Q: What are the two sequences?

A: The target is the antitoxin YdaS from Enterobacteriaceae, possibly just one domain: MTLEDDKKAALKLAGHALYGERWQTELGRELGLSDGRRIRQWLSGDRNIPEGVMKDISRLLAEKKLEIERVIAGFPQIPD

The starting binder is an antibody Fv: VH: EVQLVESGGGLVQPGGSLRLSCAASGYNIGLLETHWVRQAPGKGLEWVARVLPLRGSTSYNQKFKGRFTLSVDNSKNTAYLQMNSLRAEDTAVYYCARGSLDWWGQGTLVTVSS VL: DIQMTQSPSSLSASVGDRVTITCRSSQSSPFWILFLLLHWYQQKPGKAPKLLIYTASILMSGVPSRFSGSGSGTDFTLTISSLQPEDFATYFCSQDGTDPITFGQGTKVEIK

Computed backbone of the complex, before any changes:
């Protein structure tokens, strides 16, 4: 796989992990995009995904992971 | 209140075995990763292994060549590090830590010496 | 394995000084860039490490604002803007983007 193909795959996986089915709209909002057009251009290959976007997504995933772990750690202990 | 308490450290001869325990309280150990990290006296930190009980997956630092085995007993809310064929260079304080290494126990000292 | 190299290995400073510690990783793979994340820990003698900064720049709860982190790719810094007596400790960076998780060798910050 090429570097750009790796970025596209990572973008899709991260988007779904962060936001579910409507991830393109939600990620676009998070990145300050007015609509989903730029994300579609990245996925189609019409434009390369900027390194800064990949770094932002990595940070968002790490923040989500930590938040989820904190929630899990506080979850009530319920007997099986 | 979250706590991780390591135990089972002590003095052991080269070639011997030792099992360390990491008892968790305040959260379900089965839902988060547990890591073991060691620190030789006056030295830096060295990652040993991790387990994610939810998926049954483990990962080990290849430096230890299968001498160490990590397991979890969910009924006791405890993780274990089985250490075999111990060498002098394994002398260290062994810490357990959870998840993104955001919470650590206070460590248990393992001394491997004749 | 990804090697994490800190600089300096030790430093002496006075209360009120600005302190900067650097950490460099041996590689940054494009596929791993999403998960090659750098964290900073503080360790005082006889104690376990304490996570200070998550993902290069996010301060953990209860960490004073004089601590800050920055960087990207392979080069990262930890800055203490005005050193306080409780900040004399050893600081470690780590990466957890790929196994084995690896730590820098540590930077000991001592009283001048």
């Amino acid at each position: 796989m090429t570097l750009e193909d790796d970025k596209k795959a990572a973008l899709k996986l991260a988007g779904h992990a962060l936001y579910g089915e409507r991830w393109q709209t939600e990620l676009g909002r998070e990145l300050g995009l007015s609509d989903g057009r730029r994300i579609r251009q990245w996925l189609s290959g019409d434009r390369n995904i900027p390194e800064g976007v990949m770094k932002d997504i990595s940070r968002l995933l790490a923040e989500k992971k930590l938040e989820i772990e904190r929630v899990i750690a506080g979850f009530p202990q319920i007997p099986d | 209140e979250v706590q991780l308490v390591e135990s089972g450290g002590g003095l052991v001869q080269p070639g011997g075995s030792l099992r360390l325990s990491c008892a968790a309280s305040g959260y379900n150990i089965g839902l988060l990763e547990t890591h073991w990290v060691r620190q030789a006296p006056g030295k830096g930190l060295e990652w040993v292994a991790r387990v994610l009980p939810l998926r049954g997956s483990t990962s080990y630092n290849q430096k230890f060549k299968g001498r160490f085995t990590l397991s979890v007993d969910n009924s006791k809310n405890t993780a274990y590090l089985q250490m075999n064929s111990l060498r002098a260079e394994d002398t260290a304080v062994y810490y357990c830590a959870r998840g993104s290494l955001d919470w650590w126990g206070q460590g248990t000292l393992v001394t491997v010496s004749s | 394995d990804i090697q994490m190299t800190q600089s300096p290995s030790s430093l002496s400073a006075s209360v009120g000084d600005r302190v900067t510690i650097t950490c460099r990783s041996s590689q940054s793979s494009p596929f791993w860039i999403l998960f090659l994340l750098l964290h900073w820990y503080q360790q005082k003698p006889g104690k376990a490490p304490k996570l200070l900064i998550y993902t290069a720049s996010i301060l953990m709860s209860g960490v004073p604002s004089r601590f800050s982190g920055s960087g990207s790719g392979t080069d990262f810094t930890l800055t203490i803007s005005s050193l306080q007596p409780e900040d004399f400790a050893t600081y470690f960076c780590s990466q957890d983007g790929t196994d084995p998780i690896t730590f820098g060798q540590g930077t000991k910050v001592e009283i001048k």

Q: Where is the site?

A: It spans helical target residues from L3 to A10 and E51 to A73, plus the loop from F75 to I78. Numbering is sequential along each chain; binder residues are marked heavy or light, and the rest are the target's. Every structure and binding outcome here is predicted, not measured.

Q: The first trial makes heavy R98N and S100D in CDR-H3. True or false: predicted affinity rises.

A: The starting design has no reliable pose, so its contacts are unknown. False; predicted affinity falls. The loop becomes more negative, but with the variant also unplaced, the cause is unclear.

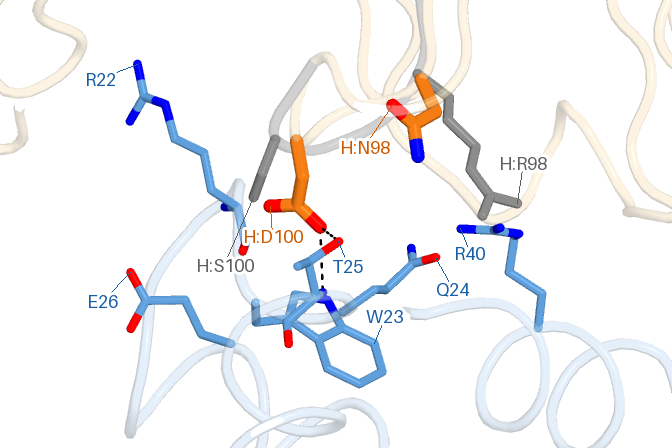
Heavy R98N and S100D near target R22 to E26 and R40, old binder overlaid on the new pose, with old side chains gray, new ones orange and target residues blue. Dashes in these pictures mark polar contacts in a single prediction; some don't hold up in repeat predictions, and the text doesn't count them.

Q: Should I expect heavy Y27W, in CDR-H1, to bind better or worse?

A: Neither; it is predicted to be about the same. The larger ring leaves the pose unsettled.

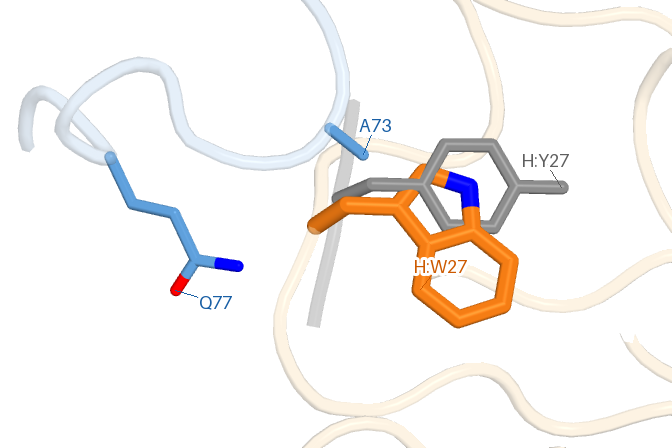
Heavy Y27W with target A73 and Q77.

Q: What affinity change is expected for light Y54E, in the framework beside CDR-L2?

A: A decrease. An acid replaces an aromatic ring, though no dependable contacts show why that matters.

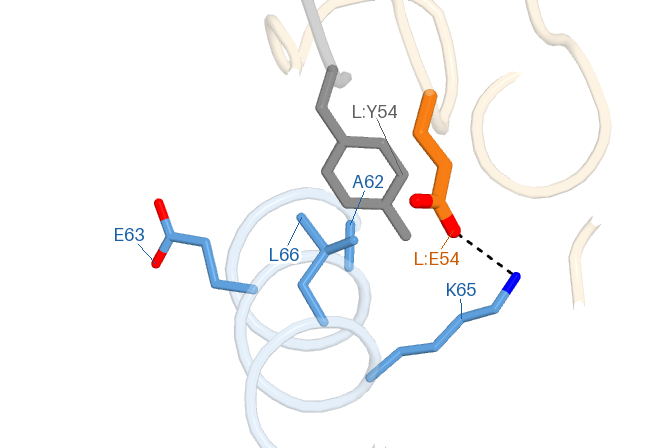
Light Y54E with target A62, E63, K65 and L66.

Q: True or false: heavy L32R in CDR-H1, light L34I in CDR-L1 and light I58N in CDR-L2 together raise predicted affinity.

A: False; it goes down. Two greasy side chains turn polar, but the pose stays uncertain and no single mutation can be blamed.

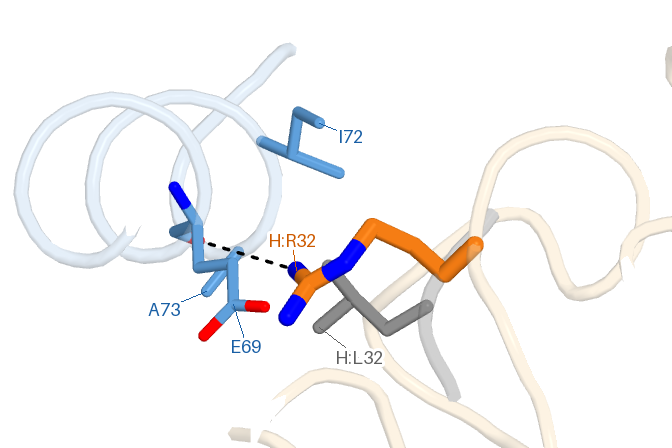
Heavy L32R with target E69, I72 and A73.

Q: Would heavy Y27L with light I33Q, in CDR-L1, bind better or worse?

A: About the same, by prediction, and still without a trustworthy pose. The starting design stays.

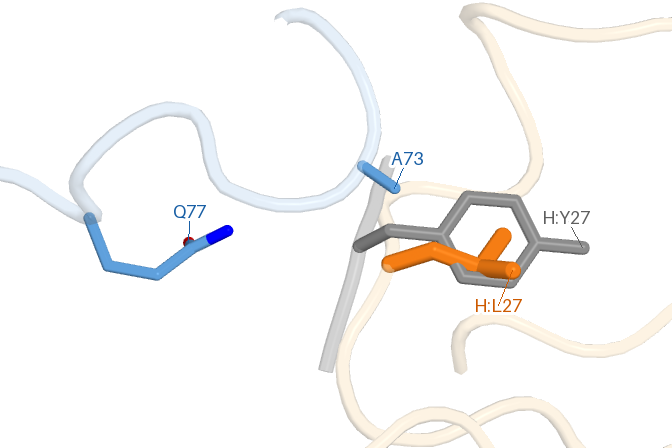
Heavy Y27L with target A73 and Q77.

Q: What is the expected change for heavy G26I, in CDR-H1?

A: An increase, making this the best design so far. A pose emerges in which the backbone of heavy I26 hydrogen-bonds to Q77. Since the contact uses backbone, isoleucine may help by restricting a loop that glycine left flexible.

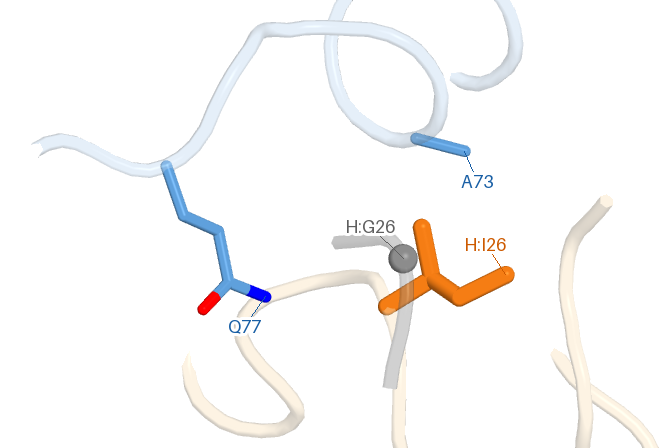
Heavy G26I with target A73 and Q77.

Q: Light F35, in CDR-L1, grazes S58. True or false: light F35K boosts predicted affinity.

A: False; it stays level. The lysine finds no lasting contact, and light L37 leaves S58. The ring apparently contributes little in this pose.

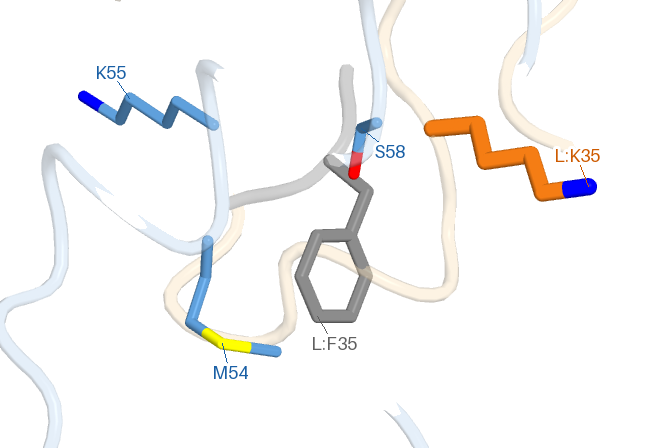
Light F35K with target M54, K55 and S58.

Q: Light Y54 lies against A62 and L66 and hydrogen-bonds to the A62 backbone. Is light Y54S better or worse?

A: Worse; predicted binding drops and the pose becomes unreliable. Serine keeps a hydroxyl but probably lacks the reach and surface to cover those hydrophobic residues.

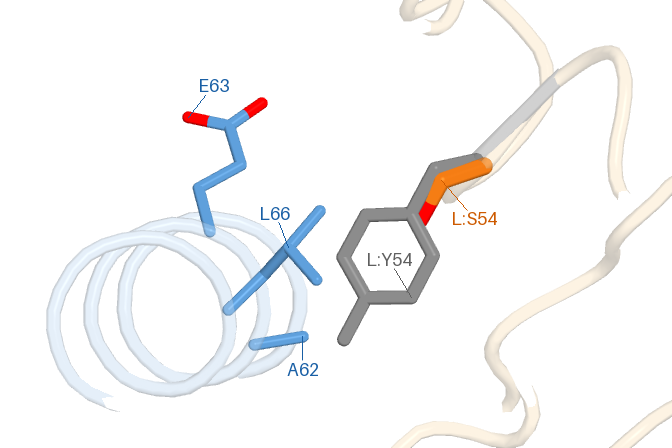
Light Y54S overlaid on the earlier pose, with target A62, E63 and L66.

Q: Heavy Y27 rests on A73, light F31 on L3, and light Y54 on A62 and L66. What is expected from heavy Y27R with light F31I and Y54R?

A: A decrease. The pose shifts: heavy R27 forms a salt bridge with D80, light I31 only brushes L3, and light R54 keeps just L66. Hydrogen bonds appear to I72 and K65, while the one to Q77 goes. The new polar contacts seemingly cannot repay the loss of three rings.

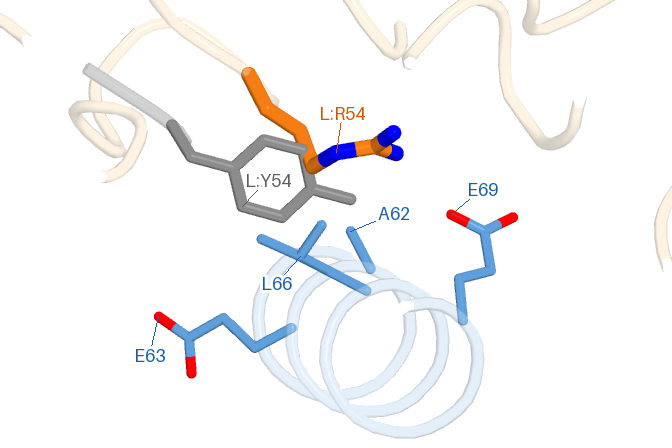
Light Y54R with target A62, E63, L66 and E69.

Q: Heavy G99, in CDR-H3, just reaches E69. True or false: heavy G99R with light Y54K, again replacing the ring on A62 and L66, raises predicted affinity.

A: False; it falls sharply, and no reliable pose remains. Losing the tyrosine probably hurts, and arginine may not fit where glycine sat, despite the acid nearby.

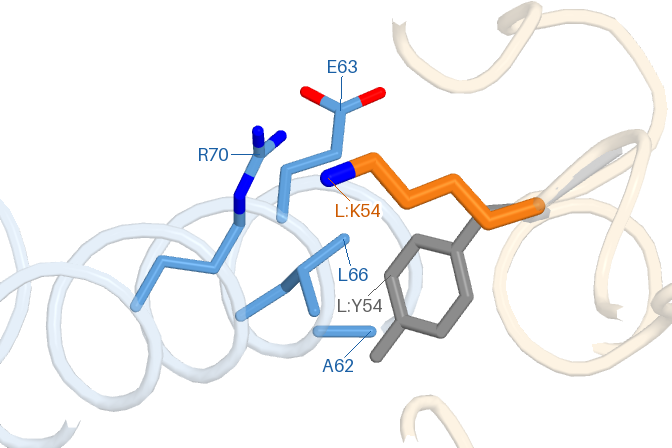
Light Y54K overlaid on the earlier pose, with target A62, E63, L66 and R70.

Q: Light I58 leans on E63. Would light I58V with heavy G99D, beside E69, bind better or worse?

A: Much worse, by prediction, with the pose lost. Both charges at heavy 99 accompany large drops, hinting at limited room, but neither is tested alone.

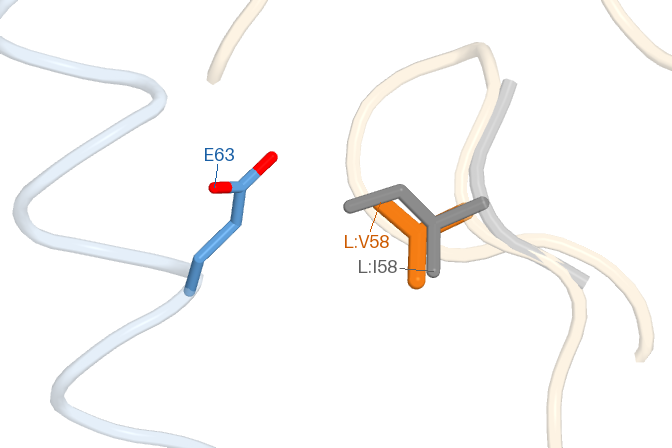
Light I58V overlaid on the earlier pose, with target E63.

Q: What is expected if light Y54H puts a different ring against A62 and L66?

A: A decrease, again without a dependable pose. Histidine is smaller and more polar, so tyrosine's size and hydroxyl may both matter.

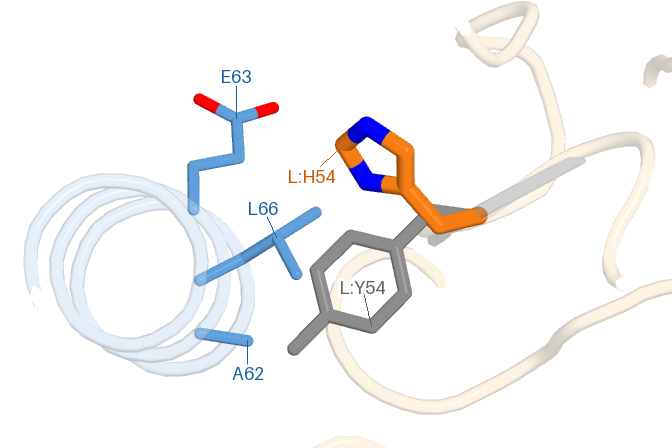
Light Y54H overlaid on the earlier pose, with target A62, E63 and L66.

Q: Heavy D102, in CDR-H3, touches L66 and sits near the like-charged E69. Light S29 has no steady contact, and light T55 meets R59. True or false: heavy D102R with light S29L and T55A boosts predicted affinity.

A: True; it rises greatly, and all three carry forward. Heavy R102 forms a salt bridge with E69, packs against L66 and hydrogen-bonds to its backbone. Light L29 stays free, and light A55 skims A62.

The pose shifts, bringing heavy L32 onto A73 and heavy W103 onto E69 and A73. Light Y54 loses its bond to A62, light L37 leaves S58, and heavy I26 now bonds to Q77 backbone to backbone. Turning repulsion into attraction is a plausible cause, though no variant isolates it.

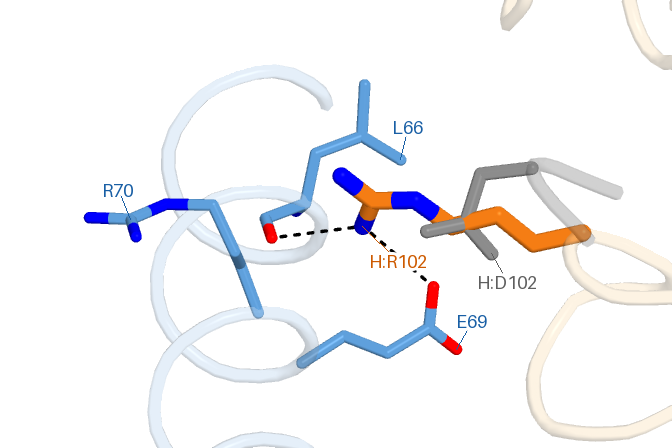
Heavy D102R with target L66, E69 and R70.

Q: Heavy I26 holds that bond to Q77, and heavy L32 covers E69, I72 and A73. Are heavy I26N and L32R together better or worse?

A: Far worse; predicted binding drops and the pose is no longer reliable. Arginine may suit that largely hydrophobic patch poorly, and asparagine may loosen the loop.

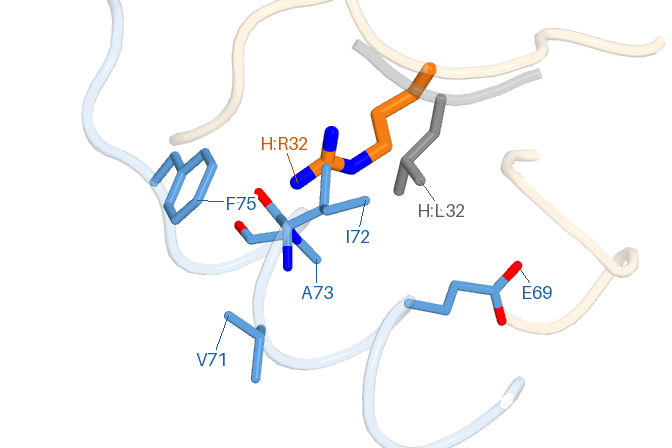
Heavy L32R overlaid on the earlier pose, with target E69, V71, I72, A73 and F75.

Q: Heavy S100 hydrogen-bonds to E69 through side chain and backbone, and light F35 now lies on K55. What is expected from heavy S100T with light F35W?

A: No change to speak of. Heavy T100 keeps only the backbone bond but packs against K65 and E69, while light W35 stays on K55. Light S57 gains a bond to R59 and light Y54 loses one to K65, so the changes may cancel.

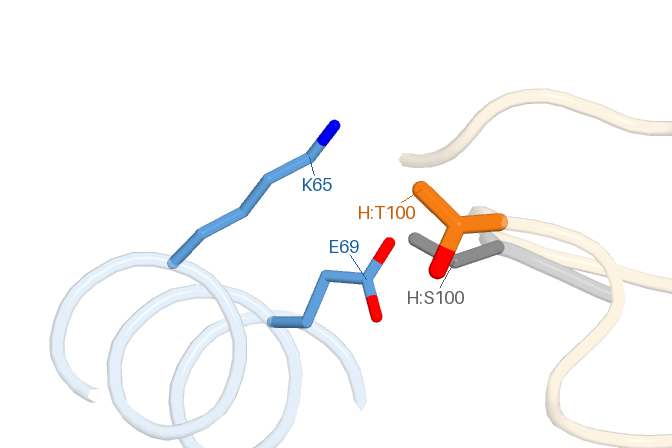
Heavy S100T with target K65 and E69.

Q: Heavy Y27 sits against A73 and G74. True or false: heavy Y27F raises predicted affinity.

A: False; it stays level, although light S57 gains a bond to R59. Phenylalanine covers the same residues, so the hydroxyl seems dispensable.

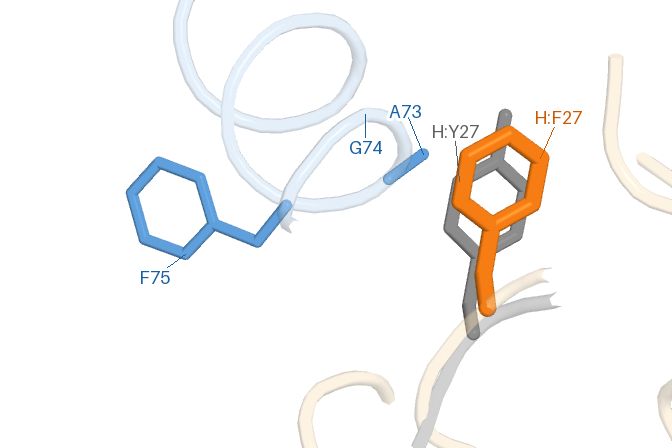
Heavy Y27F with target A73, G74 and F75.

Q: Heavy N28, in CDR-H1, brushes Q77, and light F35 rests on K55. Would heavy N28Q with light F35M bind better or worse?

A: Better; predicted binding improves, and both are kept. Heavy Q28 packs against Q77 and I78, and light M35 against K55 and S58. Extra reach and flexibility probably improve the fit, though either mutation could be responsible.

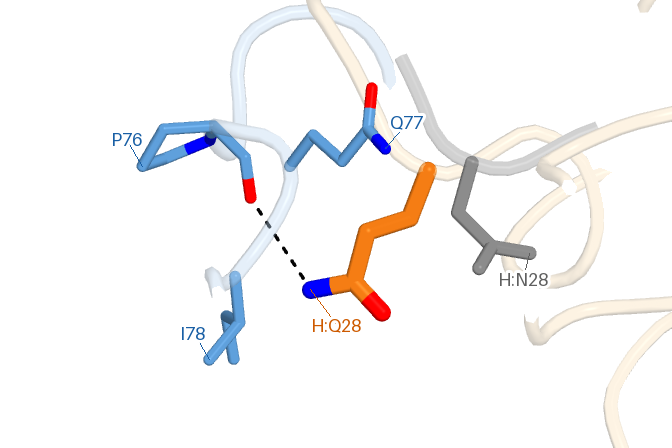
Heavy N28Q with target P76, Q77 and I78.

Q: Which design is best overall?

A: That one, with heavy G26I, N28Q and D102R and light S29L, F35M and T55A. It has a confidently modelled interface and far better predicted binding than the start: VH: EVQLVESGGGLVQPGGSLRLSCAASIYQIGLLETHWVRQAPGKGLEWVARVLPLRGSTSYNQKFKGRFTLSVDNSKNTAYLQMNSLRAEDTAVYYCARGSLRWWGQGTLVTVSS VL: DIQMTQSPSSLSASVGDRVTITCRSSQSLPFWILMLLLHWYQQKPGKAPKLLIYAASILMSGVPSRFSGSGSGTDFTLTISSLQPEDFATYFCSQDGTDPITFGQGTKVEIK

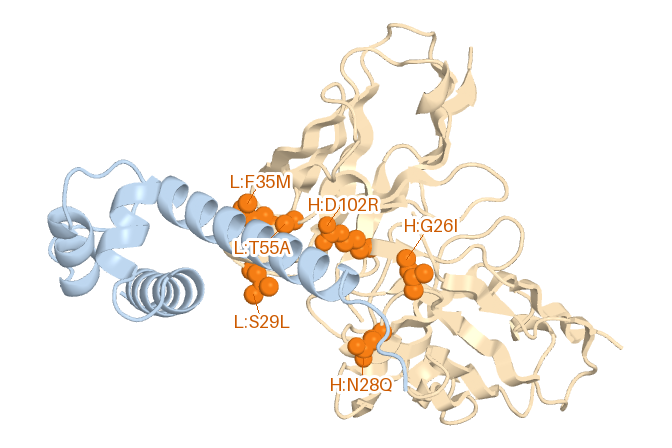
The final complex, target pale blue and binder pale orange, with side chains that differ from the start as orange spheres.

Q: What does this target want from a binder?

A: The predictions favor hydrophobic cover along its helix, with a few well-placed polar contacts. Around E69 they favor arginine at heavy 102, a small hydroxyl residue at heavy 100, and heavy L32 and W103 extending over A73. At the target's loop they favor isoleucine at heavy 26, with glutamine at heavy 28 reaching Q77 and I78.

On the light chain they favor tyrosine at 54 over A62 and L66, supported by light I58 and M60. Light W32 spans K7, A10, M54 and K55, though it is never varied. Heavy 27 and light 35 tolerate several side chains.

They disfavor replacing light Y54. On the weaker evidence of combined mutations, they also disfavor an acid at heavy 102, a charge at heavy 99 and arginine at heavy 32.